A tryptophan juts from a helix of the target, an HxlR family transcriptional regulator from Nitrososphaera, with a second tryptophan one turn away and a run of aliphatic side chains alongside. The binder facing this site is a helical miniprotein of 86 residues. All structures and outcomes here are computed predictions, and none has been confirmed by experiment.

Target sequence: MERRVHMSIVLDKSSGGFAGATGIARVLGKKWALLILENISAREAARFDDLKRALEGISSTVLSERLKELEHESLVVKKIYKRPPKIEYKLSDSARELQSIMDEIGRWQVRWKREKNLLKGGEGKMQLL

Starting binder: SSELEREIEALEKAEKGSPSDAEMFEHLRAVRKLAKASGSKVLLAAVEFLFQQFIASIVSGHGKSDEDKRSLIRILIRILRRIRSQ

The predicted pose of the binder on its target:
Amino acid sequence: MERRVHMSIVLDKSSGGFAGATGIARVLGKKWALLILENISAREAARFDDLKRALEGISSTVLSERLKELEHESLVVKKIYKRPPKIEYKLSDSARELQSIMDEIGRWQVRWKREKNLLKGGEGKMQLL
Amino acid sequence: SSELEREIEALEKAEKGSPSDAEMFEHLRAVRKLAKASGSKVLLAAVEFLFQQFIASIVSGHGKSDEDKRSLIRILIRILRRIRSQ
């Protein structure tokens, strides 16, 4: 108990005071998570292989882990069919309700990180000095 | 709801100006409080994600331009308007 509280306090100070992120916020912050949601929302029925092809560079292991995490947080629903056998992924009702906001956040994040990448490419050399 | 309307108005004013990092932090804190009070777990998670991204930029030492802060403000206004319309 005390060790767990100590680690939480250290992480708070390291992150500038942000603490207690919800499970949803934590999963959304992981690589691929927002892109997976976007690709599921763009399809009536998303299959694992469709998502893997759309997300160049993602491994099957990482895609599987992200889908499980998104399902655990009730952002994605896994549908299992028997005839023919197939598995499809869909946005939950909660995620669909906020789809336009989530899409805007995804586009914003690309711009937000792109400026960081530009600093790394040009101005980032000065930061390393 | 008067707190909600005041924060929307404050964000609209901030969008027209040059908000400091400290001002942005206080807006994010206020919006998080309003999102929590709304009862929407998904809206609260959206705000907490945005807050996390903003904190990460401060910790890394990468300052953000006024236009980058305005783009964040626009999303916060959309979130509060969604709460208002519920």
């Amino acid at each position: 108990m005390e060790r767990r509280v100590h680690m939480s306090i250290v992480l708070d100070k390291s992150s500038g005071g942000f603490a207690g992120a919800t499970g949803i916020a934590r999963v959304l912050g992981k690589k691929w998570a927002l892109l997976i949601l976007e690709n599921i929302s763009a399809r009536e029925a998303a299959r694992f292989d469709d998502l893997k092809r759309a997300l160049e560079g993602i491994s099957s292991t990482v895609l599987s882990e992200r889908l499980k995490e998104l399902e655990h947080e009730s952002l994605v629903v896994k549908k299992i069919y028997k005839r023919p056998p197939k598995i499809e992924y869909k946005l939950s009702d909660s995620a669909r309700e906020l789809q336009s906001i989530m899409d805007e956040i995804g586009r914003w994040q690309v711009r937000w990180k792109r400026e960081k990448n530009l600093l790394k490419g040009g101005e980032g050399k000065m930061q390393l000095l | 709801s008067s707190e909600l309307e005041r924060e929307i108005e404050a964000l609209e004013k901030a969008e027209k100006g040059s908000p400091s990092d400290a001002e942005m932090f206080e807006h994010l804190r206020a919006v998080r409080k309003l999102a929590k009070a709304s009862g929407s777990k998904v809206l609260l998670a959206a705000v907490e994600f945005l807050f996390q991204q903003f904190i990460a930029s401060i910790v890394s030492g990468h300052g953000k331009s006024d236009e980058d802060k305005r783009s964040l403000i626009r999303i916060l206004i959309r979130i509060l308007r969604r709460i208002r319309s519920q």

At the start, the binder's third helix sets Phe49 against the target's Leu28, Gly29, Leu34 and Ile105, and reaches both tryptophans, Trp108 and Trp112. Its fourth helix runs along the target from Glu97 to Trp112. Every change is made in the binder, and each mutant is compared with the reference, the best design up to that point.

Phenylalanine in place of Leu43, with leucine in place of Ala45, scores far below the starting design. The original residues rest on the target's Leu98 and Ile24, respectively, whereas the mutant cannot be placed reliably. Both replacements are larger, so crowding is a plausible cause.

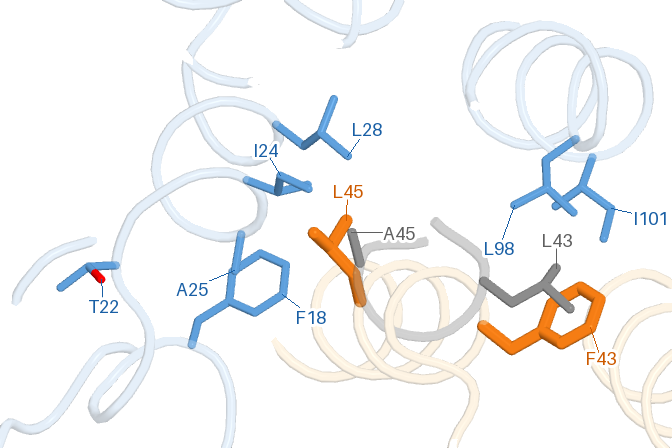
Phenylalanine in place of Leu43 and leucine in place of Ala45 near the target's Leu98 and Ile24, with old side chains gray, new ones orange and target residues blue. These views use one predicted model apiece and draw its polar contacts as dashes; the description keeps to bonds found in a majority of the models.

Leucine in place of Ala45, now with isoleucine in place of Arg82, scores below the reference. Arg82 forms a salt bridge with the target's Glu97 and lies along Leu98 and Ile101. The new pose is uncertain, but isoleucine cannot supply that charge pairing.

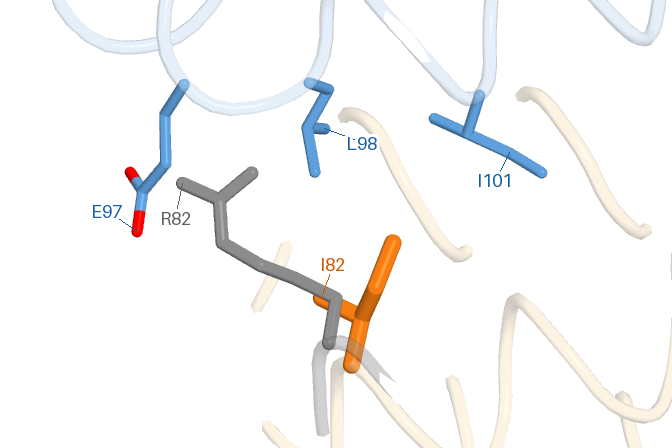
Isoleucine in place of Arg82, by the target's Glu97, Leu98 and Ile101.

A mutant with isoleucine in place of Phe25 and leucine in place of both Val42 and Phe51 scores far above the reference and replaces it. Val42 meets only the target's Leu98, while Leu42 also reaches Leu75, Ala95 and Met102, suggesting a better-filled hydrophobic pocket. Binder position 25 gains a contact with the target's Ile9, and position 51 stays on its Phe18. Any of the three changes may contribute.

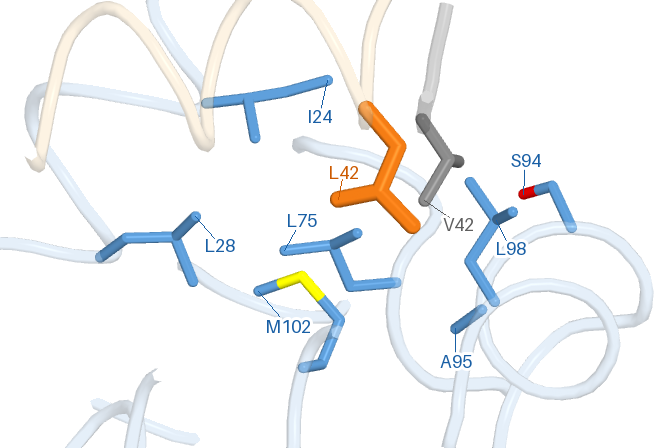
Leucine in place of Val42, among the target's Leu75, Ala95, Leu98 and Met102.

With serine in place of Asp68 and alanine in place of Ser71, the design scores above the reference, and both changes are kept. Asp68 only grazes the target. In a shifted pose, Ser68 lies against the target's Trp112 and, like the binder's Ser65, hydrogen-bonds to the target's Glu115. Removing a negative charge near that glutamate may help. Position 71 remains peripheral.

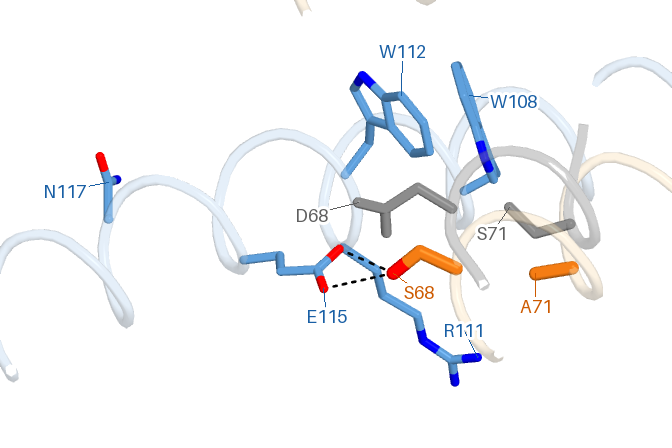
Serine in place of Asp68 and alanine in place of Ser71, near the target's Trp108, Trp112 and Glu115.

Phenylalanine in place of both Leu43 and Ala45 scores far below this new reference. Position 43 moves from the target's Leu98 to Glu97 and Ile101, and the ring at 45 reaches well beyond alanine's footprint, to the target's Leu11, Phe18, Leu28 and Leu98. The binder shifts, however, and its Lys64 loses a hydrogen bond to the target's Trp112 backbone. Extra local contact seems to compromise the overall fit.

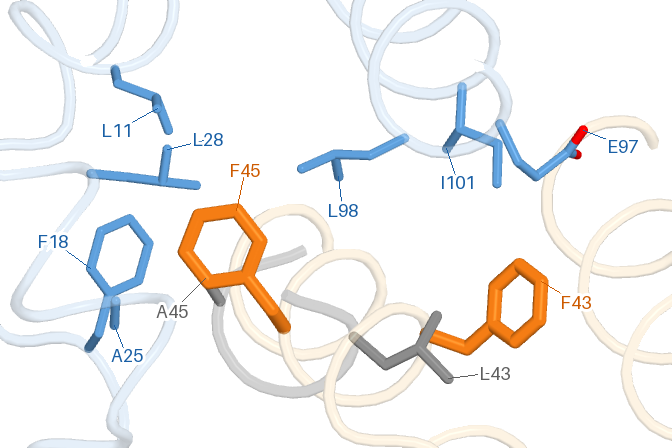
Phenylalanine in place of Leu43 and Ala45, with the target's Phe18, Leu28, Glu97 and Ile101.

Putting methionine in place of Lys64 and tryptophan in place of Leu72 gives a mutant that scores far below the reference. No dependable pose emerges. Methionine lacks the amine with which lysine can bond to the target's Trp112 backbone, and tryptophan may be too large where Leu72 meets the target's Trp108.

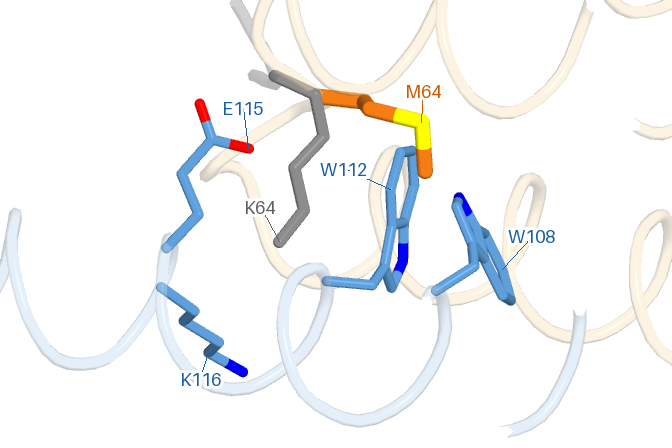
Methionine in place of Lys64, overlaid on the reference pose by the target's Trp112 and Glu115.

Glutamine in place of Leu50, paired with tyrosine in place of Ile75, also scores far below the reference. Both original residues cover the target's Ile105 and Trp108. The mutant's placement is unresolved, but a polar amide and a bulky ring could each disturb this nonpolar patch.

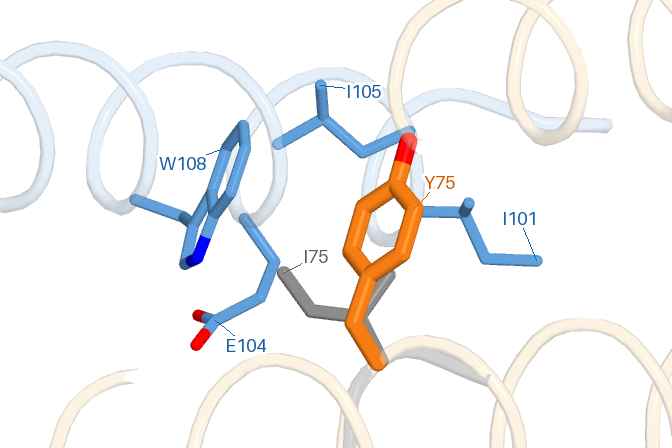
Tyrosine in place of Ile75, overlaid on the reference pose by the target's Glu104, Ile105 and Trp108.

Asparagine in place of both Phe54 and Ser65 scores below the reference. Position 54 gives up its packing against the target's Trp112, and position 65 its hydrogen bonds to Glu115. The pose shifts and the binder's Lys64 loses its hydrogen bond too, suggesting that this whole end of the interface loosens.

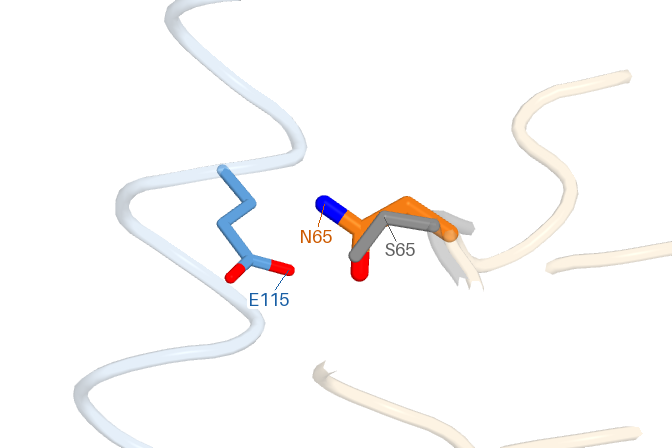
Asparagine in place of Ser65 beside the target's Glu115, with the reference overlaid on the new pose.

The mutant carrying tryptophan in place of Ala45, tyrosine in place of Phe54 and glutamate in place of His62 scores far below the reference. Ala45 sits against the target's Ile24 and Ala25, but Trp45 finds no lasting partner in the altered pose. Tyr54 retains the target's Trp112 and Glu62 gains its Lys116, making the tryptophan a reasonable, though unproven, suspect.

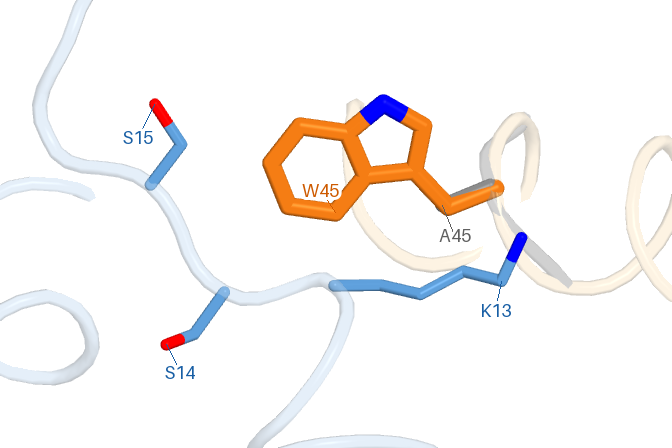
Tryptophan in place of Ala45 with the target's Lys13, Ser14 and Ser15, the reference overlaid on the new pose.

Together, serine in place of Leu42, glutamate in place of Gln53 and leucine in place of Ile75 score far below the reference. Ser42 hydrogen-bonds to the target's Ser94 but keeps only Leu98 from the hydrophobic pocket. Glu53 adds a salt bridge to the target's Lys113, and binder position 75 keeps its partners. The new polar contacts apparently cannot repay the lost packing.

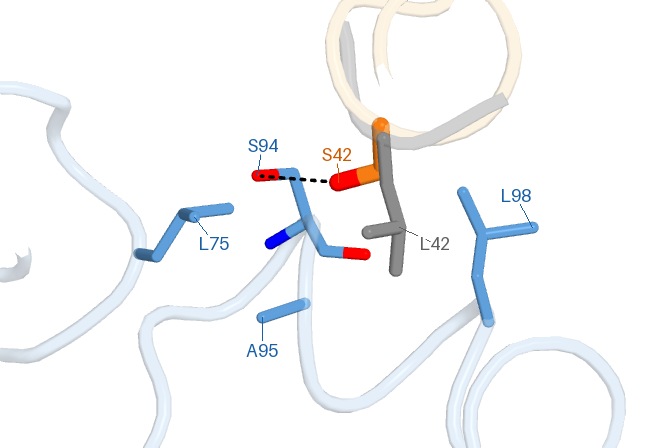
Serine in place of Leu42 by the target's Ser94 and Leu98, with the reference overlaid on the new pose.

Glycine in place of Ala45, with arginine in place of Lys64, scores above the reference, and the pair is carried forward. Arginine preserves lysine's contacts with the target's Trp112, adding Lys116 and a salt bridge to Glu115. Glycine hardly meets the target, yet the binder's Glu48 gains hydrogen bonds to the target's Thr22, and Phe49 reaches the target's Ala25. Losing the methyl group may let the helix settle closer.

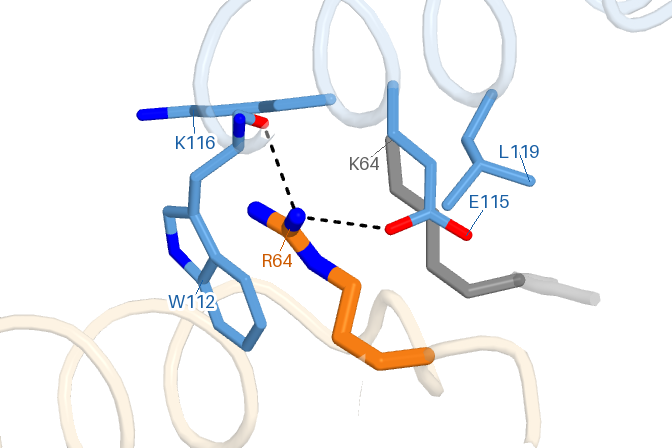
Arginine in place of Lys64, with the target's Trp112, Glu115 and Lys116.

With alanine in place of Phe49, asparagine in place of Arg64 and tryptophan in place of Ile79, the design scores far below the reference. Its pose is unreliable. The changes remove a broadly packed ring and the salt bridge to the target's Glu115 while adding bulk near its Ile101, and any of these could be costly.

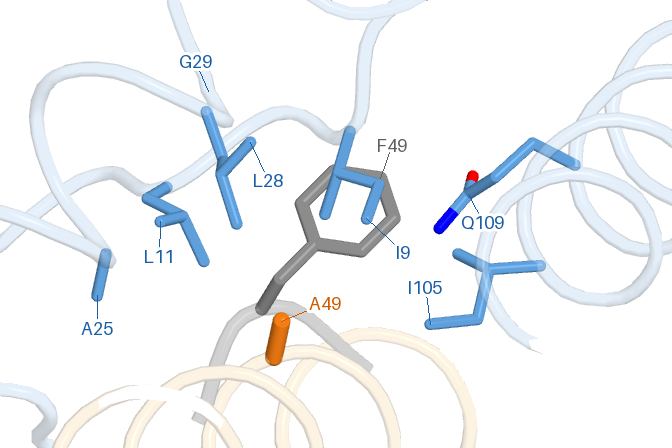
Alanine in place of Phe49, among the target's Ala25, Leu28, Gly29 and Ile105.

Valine in place of Glu48 and methionine in place of Leu50 score about level with the reference, which stands. Valine trades the hydrogen bonds to the target's Thr22 for packing against Ala25, while methionine covers the target's Ile105 and Trp108 as leucine does. Those hydrogen bonds therefore look replaceable.

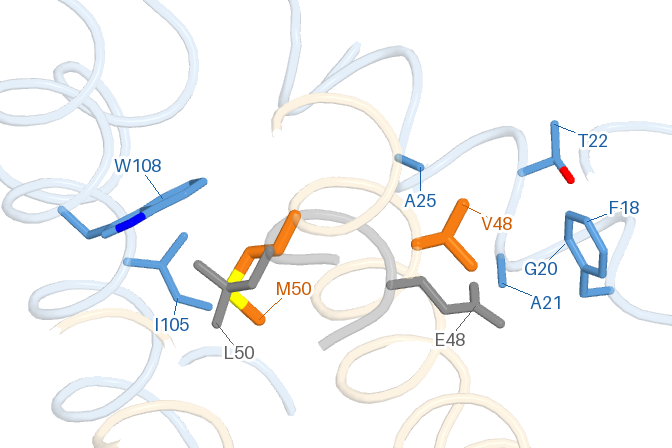
Valine in place of Glu48 and methionine in place of Leu50, near the target's Thr22, Ala25, Ile105 and Trp108.

A mutant with aspartate in place of Ala71 and leucine in place of Arg78 scores roughly the same as the reference and is not kept. Asp71 gains a salt bridge to the target's Arg111. Leu78 still touches the target's Glu104, but loses arginine's salt bridge to it and hydrogen bond to Ser100. These effects may cancel, or each may be small.

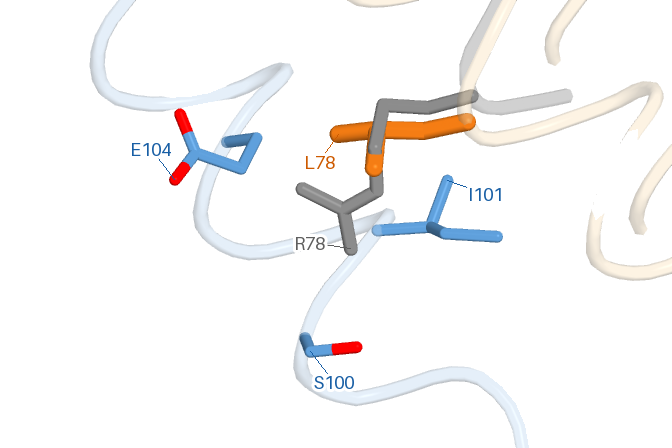
Leucine in place of Arg78, by the target's Ser100, Ile101 and Glu104.

Alanine in place of both Gly45 and Glu48, plus leucine in place of Val59, scores far below the reference. Ala45 presses on the target's Ala21, Ile24 and Ala25, Ala48 loses the bonds to the target's Thr22, and position 59 leaves the target's His6. Since earlier references tolerate Ala45, the contacts do not fully explain so large a drop.

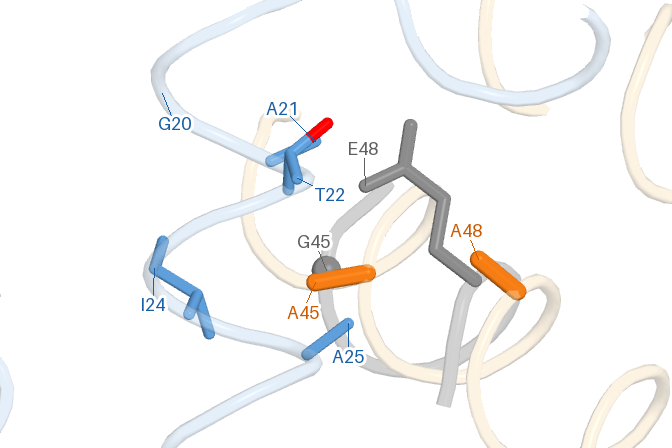
Alanine in place of Gly45 and Glu48, facing the target's Ala21, Thr22, Ile24 and Ala25.

When serine in place of Leu42 accompanies alanine in place of Gly45 and Glu48, the mutant scores far below the reference. No trustworthy pose is found. Both the packing around the target's Leu98 and the bonds to its Thr22 presumably suffer.

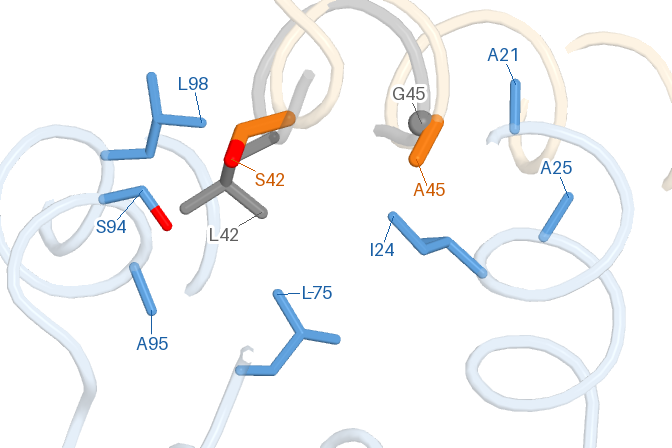
Serine in place of Leu42 and alanine in place of Gly45, near the target's Ile24, Ala95 and Leu98.

Glycine in place of Glu48, aspartate in place of Phe49 and methionine in place of Ile79 score far below the reference. The mutant has no clear placement. Ile79 only brushes the target's Ile101, so likelier causes are a charge on the nonpolar surface that Phe49 covers, or a second glycine weakening the helix.

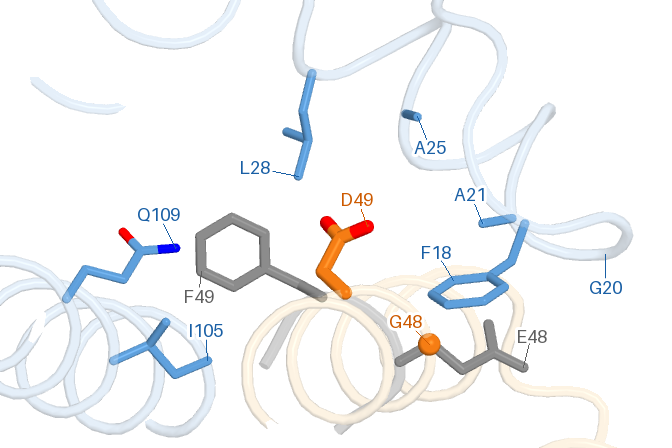
Aspartate in place of Phe49 and glycine in place of Glu48, near the target's Ala21, Ala25, Leu28 and Ile105.

The best design is the reference that gains Gly45 and Arg64 on top of Ile25, Leu42, Leu51, Ser68 and Ala71. It scores far above the start, and its interface is predicted with confidence.

Final binder: SSELEREIEALEKAEKGSPSDAEMIEHLRAVRKLAKASGSKLLLGAVEFLLQQFIASIVSGHGRSDESKRALIRILIRILRRIRSQ

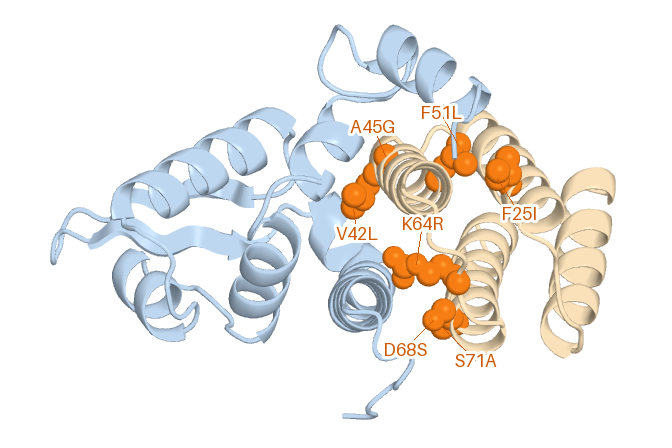
The final complex, with the target pale blue, the binder pale orange and side chains that differ from the start as orange spheres.

Because the changes come in groups, preferences at single positions are inferences. The predictions favor a hydrophobic binder face: leucine at 42 in the pocket around the target's Leu98, phenylalanine at 49 against its Leu28 and Ile105, nonpolar chains of moderate size at 50 and 75 over its Ile105 and Trp108, and phenylalanine at 54 on its Trp112. They favor glycine or alanine at 45, opposite the target's Ile24 and Ala25. Around the target's Glu115, they favor arginine at binder position 64 and serines at 65 and 68. Positions 71 and 78 appear more forgiving. The features to avoid are bulk at 45, polar residues at 42, 49, 50 or 54, and possibly aromatic rings at 43, 72 or 75 and a negative charge at 68.